# A minibinder for a Pseudomonas DUF1963 domain-containing protein

This site on a DUF1963 domain-containing protein from Pseudomonas mixes acidic side chains with exposed hydrophobic ones. A binder has to cover the nonpolar surface without leaving nearby carboxylates cut off from both water and a partner.

Target sequence: MFKELVFTQEAPTENDAYAGGGAYLPATLGWPTSSDGEPLMHLLALPSHWLGDADASCWISIFIPVQPEGVPNYRALRYRDGRSQAVVLRYARHVELRHGANAGIGPPGKVVLVQVDECDDDENLASKVDGVDAWLQAPLELPGAHRRLSLYGGDLDMSLPGHKGLLSDGMGYLLLSDAFVAGGTDGVNGFFLQLG

Starting binder, 92 residues: SEAALLAMINLLFFNLMRRLRLRRRLKGRPTGVEVDAETAASYNGLSASERRRKNREMYREMMADEDPDEVQEQFEKAMERIEKRARAVLAQ

In silico complex, binder last:
Amino acid sequence: MFKELVFTQEAPTENDAYAGGGAYLPATLGWPTSSDGEPLMHLLALPSHWLGDADASCWISIFIPVQPEGVPNYRALRYRDGRSQAVVLRYARHVELRHGANAGIGPPGKVVLVQVDECDDDENLASKVDGVDAWLQAPLELPGAHRRLSLYGGDLDMSLPGHKGLLSDGMGYLLLSDAFVAGGTDGVNGFFLQLG
Amino acid sequence: SEAALLAMINLLFFNLMRRLRLRRRLKGRPTGVEVDAETAASYNGLSASERRRKNREMYREMMADEDPDEVQEQFEKAMERIEKRARAVLAQ
């Protein structure tokens, strides 16, 4: 059994997980930027309790670099020395929805988490929470962290038709430590793209 | 509604086809055609039975190098699971 993420084209309500759009970041957090100062694109927001957080009030968002049309995101999102250019934030939501300076993101799509009563395995490329690791390349190692989320780019593309190819038909993997999920000061996190 | 259910079934089937295509490509096997926007649009206005027939044809083409009887059984099981999942999503 595993929990699958279903990416829809339905507009999310305030309490839904969603792909794209803006984020309810607190005013005390800056919008994430690249090393060149460019605002990152909001990729996904979900309740942190989907990933094992006991605090039901917190959320986790993934932000990724925006690439010029036709430029794949792999170089920015591949694993190198325990890092990629993605930013992962855990936060208590503000009431006001914020957007980065990138106006090209288009409308968000609602994301639904569904329990699946099928067997899971290492060839199951579904977008899923926990379950069996299905690596497209060598398994990722980030000390103290475990893969909590797999995102198939093709699933995401169906939800965000204006922004196809964000994960280059590959798999994005979110690795988080228990400390990060609990909001601890020494939390470890990373989001990495692998291609087939 | 019935229209919402048919749309969700299509979404989940197209997701399945894209994942299957990737997995088969990784193993060096035939993959069939890519499910793109034109493919998705070709379902507009079709009845439930017409959509299922198109899904079956697409699935058989993807799996053309395998035993047809096993492919048909796998297709029927996949569609049953997809419908159950579509209903669960819409119930949220």

All structures here come from modelling, and effects on binding are computed from them rather than measured. Substitutions are always in the binder, and each variant is built on the current lead and compared with it.

## Helix 1 and the surface around target Tyr152

The first variant combines Asn15Tyr and Thr31Val. Asn15 rests against target Asp155, while loop residue Thr31 has no steady contact. Predicted affinity decreases. Tyr15 adds contact with target Val6 and Met158 and hydrogen bonds to Ser159 and the Phe7 backbone, while Val31 stays unengaged. These gains do not explain the decline, and neither substitution is isolated.

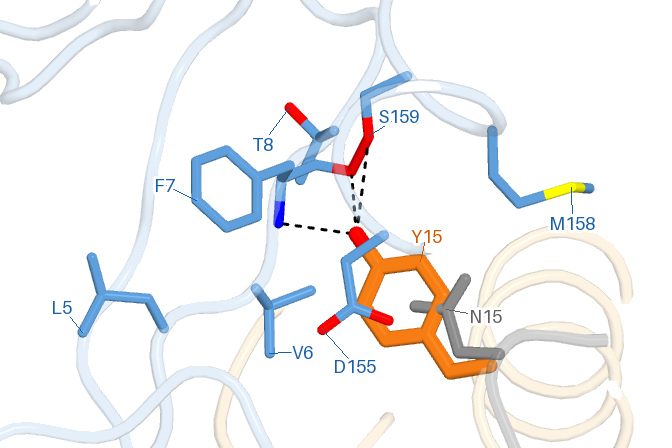
Asn15Tyr near target Val6, Asp155 and Met158, with the old side chain gray, the new one orange and target residues blue. These views use one predicted model apiece and draw its polar contacts as dashes; the text follows the consensus of the predictions, so the two can differ.

Leu11Val shortens a side chain that only grazes target Phe7, Thr8 and Met158. The result is lower predicted affinity. Val11 brushes Phe7 alone, so leucine's reach may matter, as may its greater preference for helices.

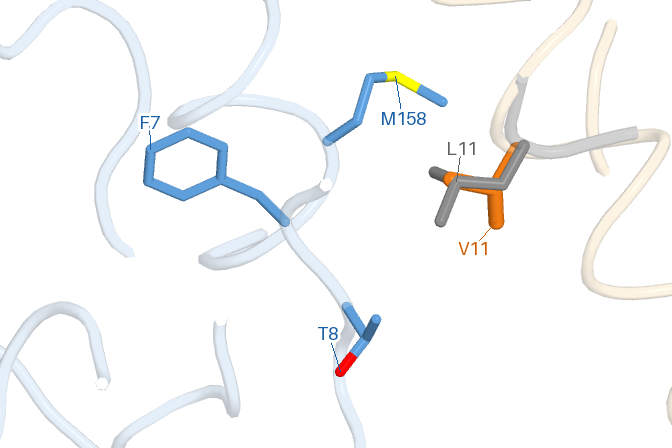
Leu11Val beside target Phe7, Thr8 and Met158.

Asn15Tyr, again replacing the neighbor of target Asp155, is next paired with Asp36Thr, at a loop position without steady contact. Predicted affinity decreases sharply. This time Tyr15 touches only Asp155, and Thr36 makes no lasting contact. The ring may lack a settled place here, though the loop change could also contribute.

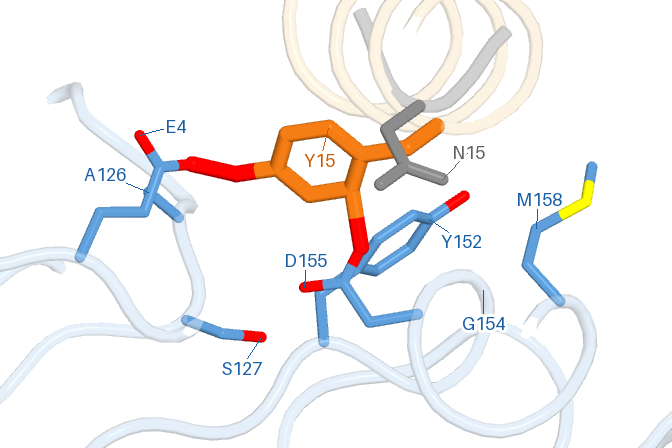
Asn15Tyr with target Tyr152, Asp155 and Met158.

Arg18His comes with Gln92Phe. Arg18 lies against target Tyr152 and Met158 and makes a backbone hydrogen bond with Tyr152; Gln92 touches target Val112 and hydrogen bonds to the Leu113 backbone. A large decrease in predicted affinity follows. His18 keeps those contacts, but Phe92 loses the hydrogen bond. That loss, or histidine's weaker charge on an acidic surface, could be responsible.

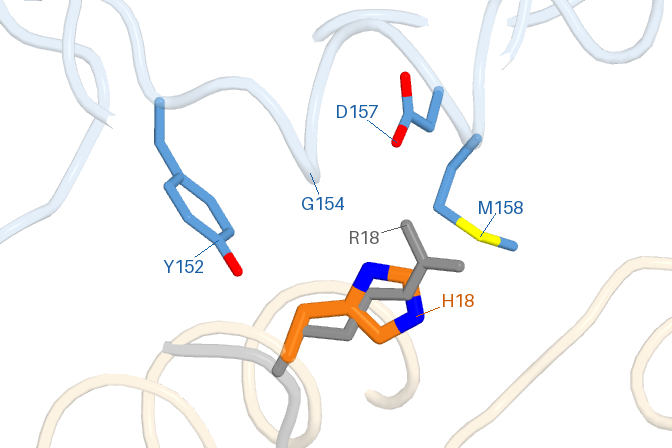
Arg18His near target Tyr152, Asp157 and Met158.

Leu22Tyr alters the residue nestled among target Leu125, Leu136 and Tyr152. Predicted affinity goes down. Tyr22 keeps these neighbors and hydrogen bonds to the backbones of target Asp169 and Gly196, but binder Asn15 loses Asp155 and Arg18 no longer lies against the Tyr152 residue. The larger ring probably disturbs the seating of the helix.

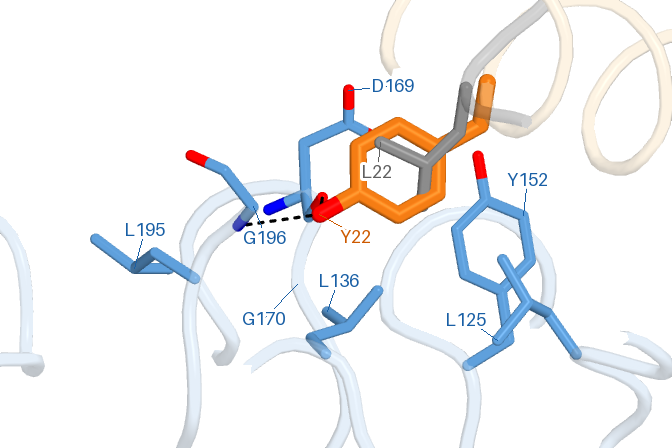
Leu22Tyr among target Leu125, Leu136, Tyr152, Asp169 and Gly196.

Arg19Lys changes a residue that forms salt bridges with target Glu4 and Asp155 and lies across Leu125, Ala126 and Tyr152. Predicted affinity decreases steeply. Lys19 retains both salt bridges but loses Ala126. Charge alone seems insufficient, and arginine's longer reach and flat guanidinium group may fill the space better.

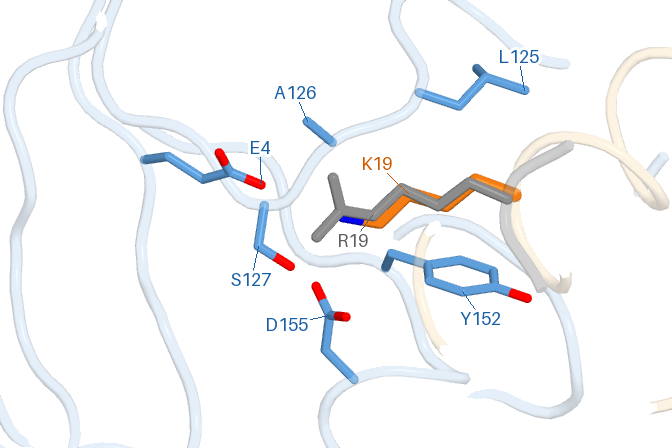
Arg19Lys with target Glu4, Ala126, Tyr152 and Asp155.

Arg23Leu replaces a side chain that touches target Glu123 and hydrogen bonds to its backbone. This variant has lower predicted affinity. Leu23 still touches Glu123 but cannot donate that bond, which likely makes it a poorer neighbor for an acidic loop.

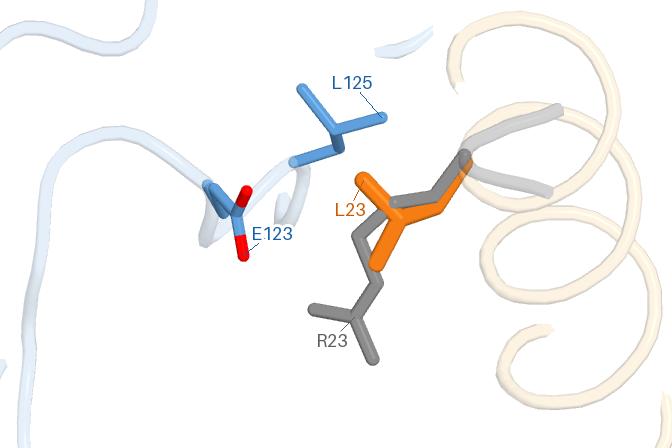
Arg23Leu beside target Glu123 and Leu125.

## The acidic patches facing helices 1 and 4

On helix 4, Lys84Arg exchanges the salt-bridge partner of target Asp117 for another cation. Predicted affinity decreases. Arg84 holds no steady contact, suggesting that this pairing depends on side-chain geometry as well as charge.

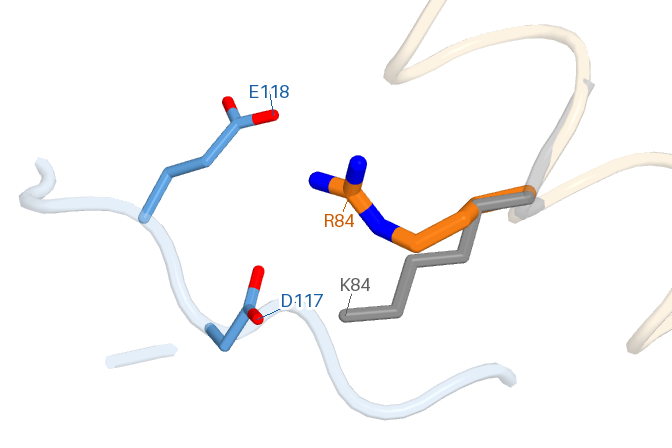
Lys84Arg near target Asp117 and Glu118.

Arg19Leu removes the charge that pairs with target Glu4 and Asp155, on the side chain covering Leu125, Ala126 and Tyr152. There is a decrease in predicted affinity. Leu19 keeps Leu125 and Tyr152 but loses Ala126 and the salt bridges. It costs less than lysine, which the contacts do not explain, although both results fit a preference for arginine's shape.

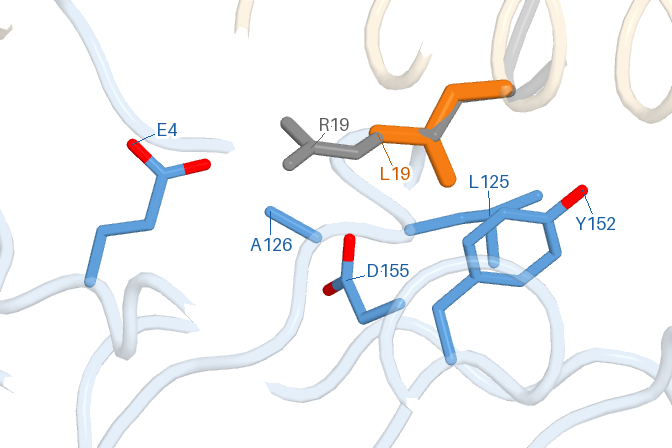
Arg19Leu with target Glu4, Leu125, Tyr152 and Asp155.

Asn15Lys puts a cation where asparagine meets target Asp155. Predicted affinity falls a long way. Lys15 forms salt bridges with target Glu4 and Asp155 and a hydrogen bond to the Leu5 backbone. Meanwhile binder Arg19 loses Asp155 and Tyr152, so the lysine probably competes for carboxylates that already have a partner.

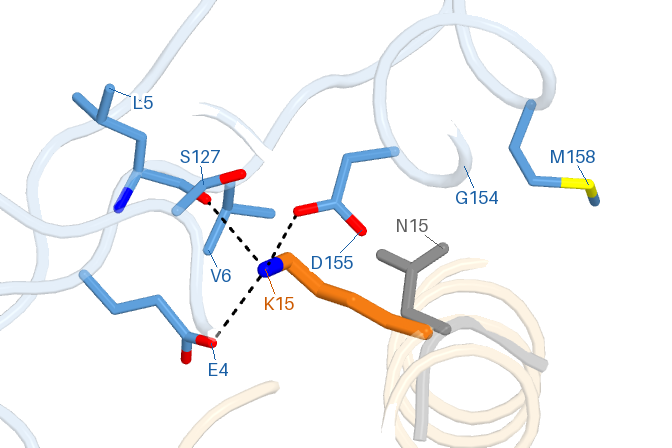
Asn15Lys near target Glu4, Leu5 and Asp155.

The next variant joins Asn15Lys, beside target Asp155, to Val89Leu, where valine contacts target Val6 and Val112. Predicted affinity decreases, though less than with Asn15Lys alone. The binder shifts: Lys15 again pairs with Glu4 and Asp155, Leu89 moves to target Val114, and Arg19 leaves Tyr152 and gains Phe2 and Glu118. Leu89 may soften the penalty in this rearranged pose, which says little about its effect alone.

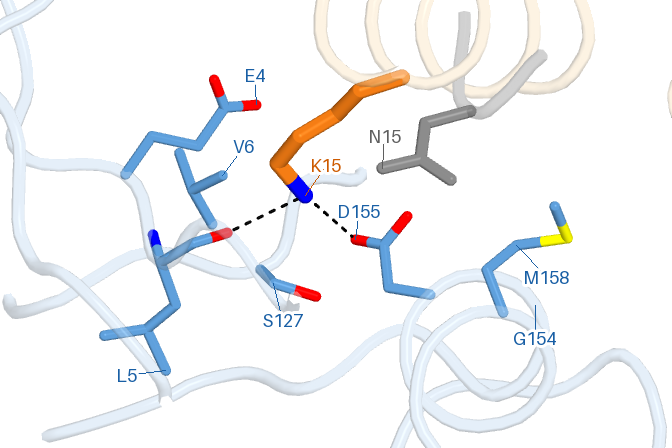
Asn15Lys with target Glu4, Val6 and Asp155.

## The rim of the site and neighboring contacts

Leu26Asn is combined with Gln92Ser. Leu26 covers target Gly196, and Gln92 engages Val112 and the Leu113 backbone. The decrease in predicted affinity is large. Asn26 touches target Leu136 instead, while Ser92 only skims Lys110 and Val112. Lost nonpolar cover and the missing hydrogen bond are both plausible causes. The current lead is still the starting design.

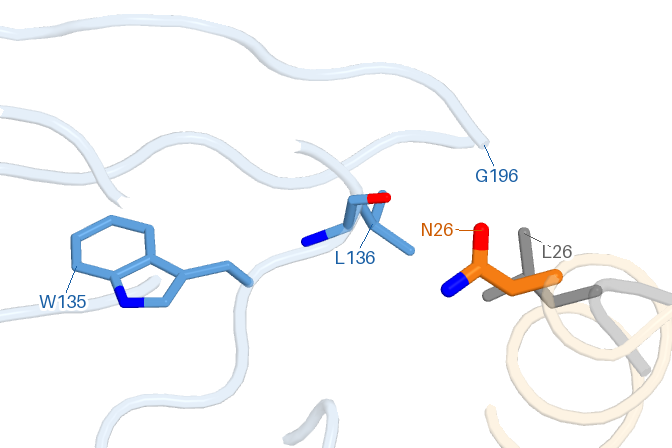
Leu26Asn near target Trp135, Leu136 and Gly196.

Arg85Lys changes a residue that lies against target Glu4, Val114 and Val116 and forms salt bridges with Glu4 and Glu118. Predicted affinity increases greatly, and this variant becomes the current lead. Lys85 keeps everything except the Glu118 bridge. A slimmer side chain may sit more comfortably along the strands, but the contacts alone do not account for the gain.

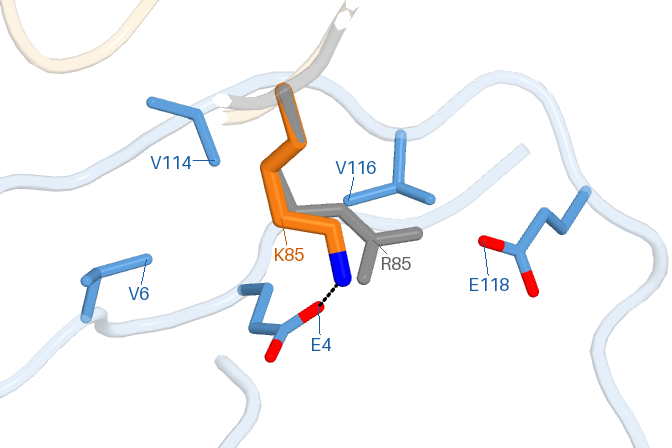
Arg85Lys with target Glu4, Val114, Val116 and Glu118.

With Lys85 carried forward, Arg25Ala and Lys27Arg alter the salt-bridge partners of target Asp169 and Glu123, respectively. Predicted affinity drops markedly. Arg27 preserves its bridge, whereas Ala25 has no steady contact. Losing the Asp169 pairing is the likelier cause, though the two are not tested separately.

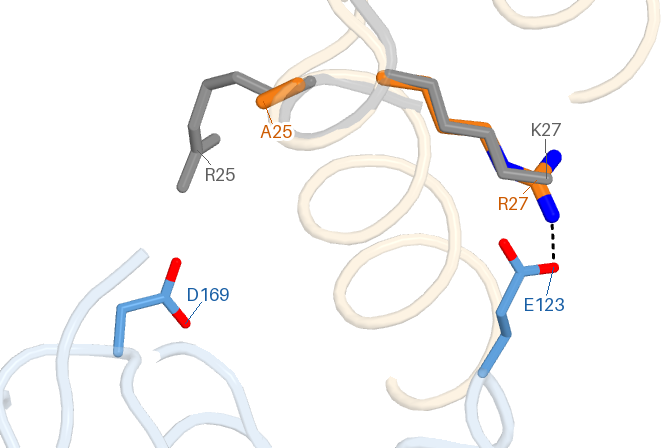
Arg25Ala and Lys27Arg with target Asp169 and Glu123.

Arg18Lys is paired with Arg19Ile. In the current lead, Arg18 engages target Tyr152 and Met158 and pairs with Asp157; Arg19 pairs with Glu4 and covers Leu125, Ala126 and Tyr152. The variant shows a much lower predicted affinity. Both salt bridges disappear, although Lys18 gains target Gly154. Ile19 misses Ala126, like the other replacements there, and binder Lys85 loses the target valines. Any of these losses may contribute.

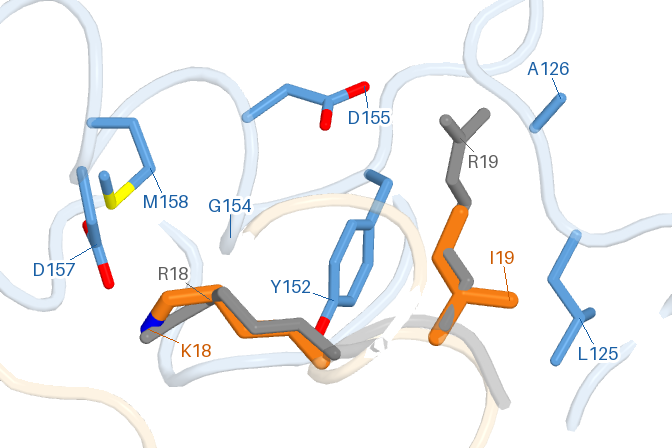
Arg18Lys and Arg19Ile near target Ala126, Tyr152, Asp157 and Met158.

Ala40Tyr on helix 2 accompanies Glu80Ala on helix 4; neither original residue has a steady target contact. Predicted affinity increases, and both substitutions are kept. Tyr40 reaches target Met158 and binder Leu11 gains Gln9, while Ala80 remains unengaged. The ring may add useful hydrophobic cover, and removing a negative charge may suit the acidic target, but their shares are unknown.

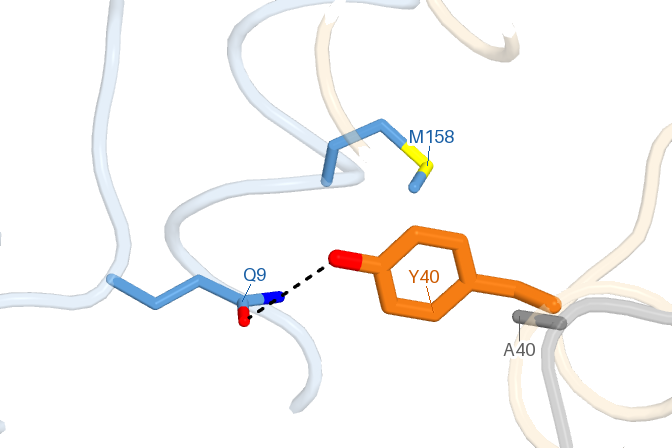
Ala40Tyr with target Gln9 and Met158.

## The interface as a whole

The best design carries Ala40Tyr, Glu80Ala and Arg85Lys. Its predicted affinity is far above that of the start, and its interface is modelled with confidence.

Final binder: SEAALLAMINLLFFNLMRRLRLRRRLKGRPTGVEVDAETYASYNGLSASERRRKNREMYREMMADEDPDEVQEQFEKAMARIEKKARAVLAQ

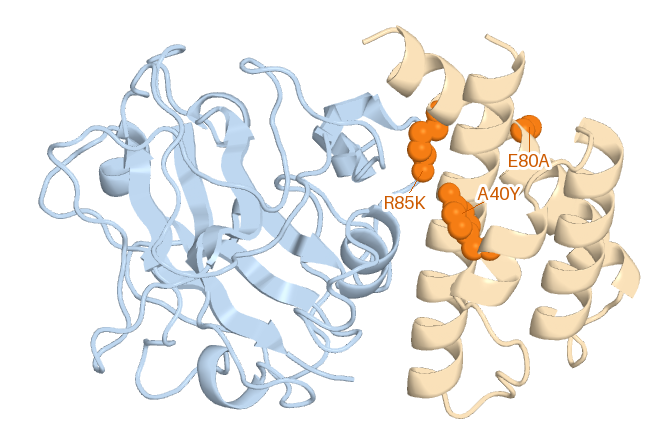
The final complex, with the target pale blue, the binder pale orange and side chains that differ from the start as orange spheres.

The predictions favor a helix 1 centered on Arg19, which pairs with target Glu4 and Asp155 while covering nonpolar surface, and Leu22, which fits among Leu125, Leu136 and Tyr152. Nearby they favor leucine at 11, a small neutral asparagine at 15 and a hydrogen-bond donor at 23. Arg18, Arg25, Leu26 and Gln92 also appear worth keeping, on evidence from paired substitutions only.

On helix 4, the models prefer lysine at both 84 and 85, facing target Asp117 and Glu4. Binder Leu12 and Val89 cover target Val6, while Phe14 and Tyr40 cover Met158. Tyr40 is supported only together with Ala80.

The predictions argue against a competing cation at 15, a bulky ring at 22, and treating lysine and arginine as interchangeable. Added hydrogen bonds or salt bridges do not seem to pay when they displace existing contacts.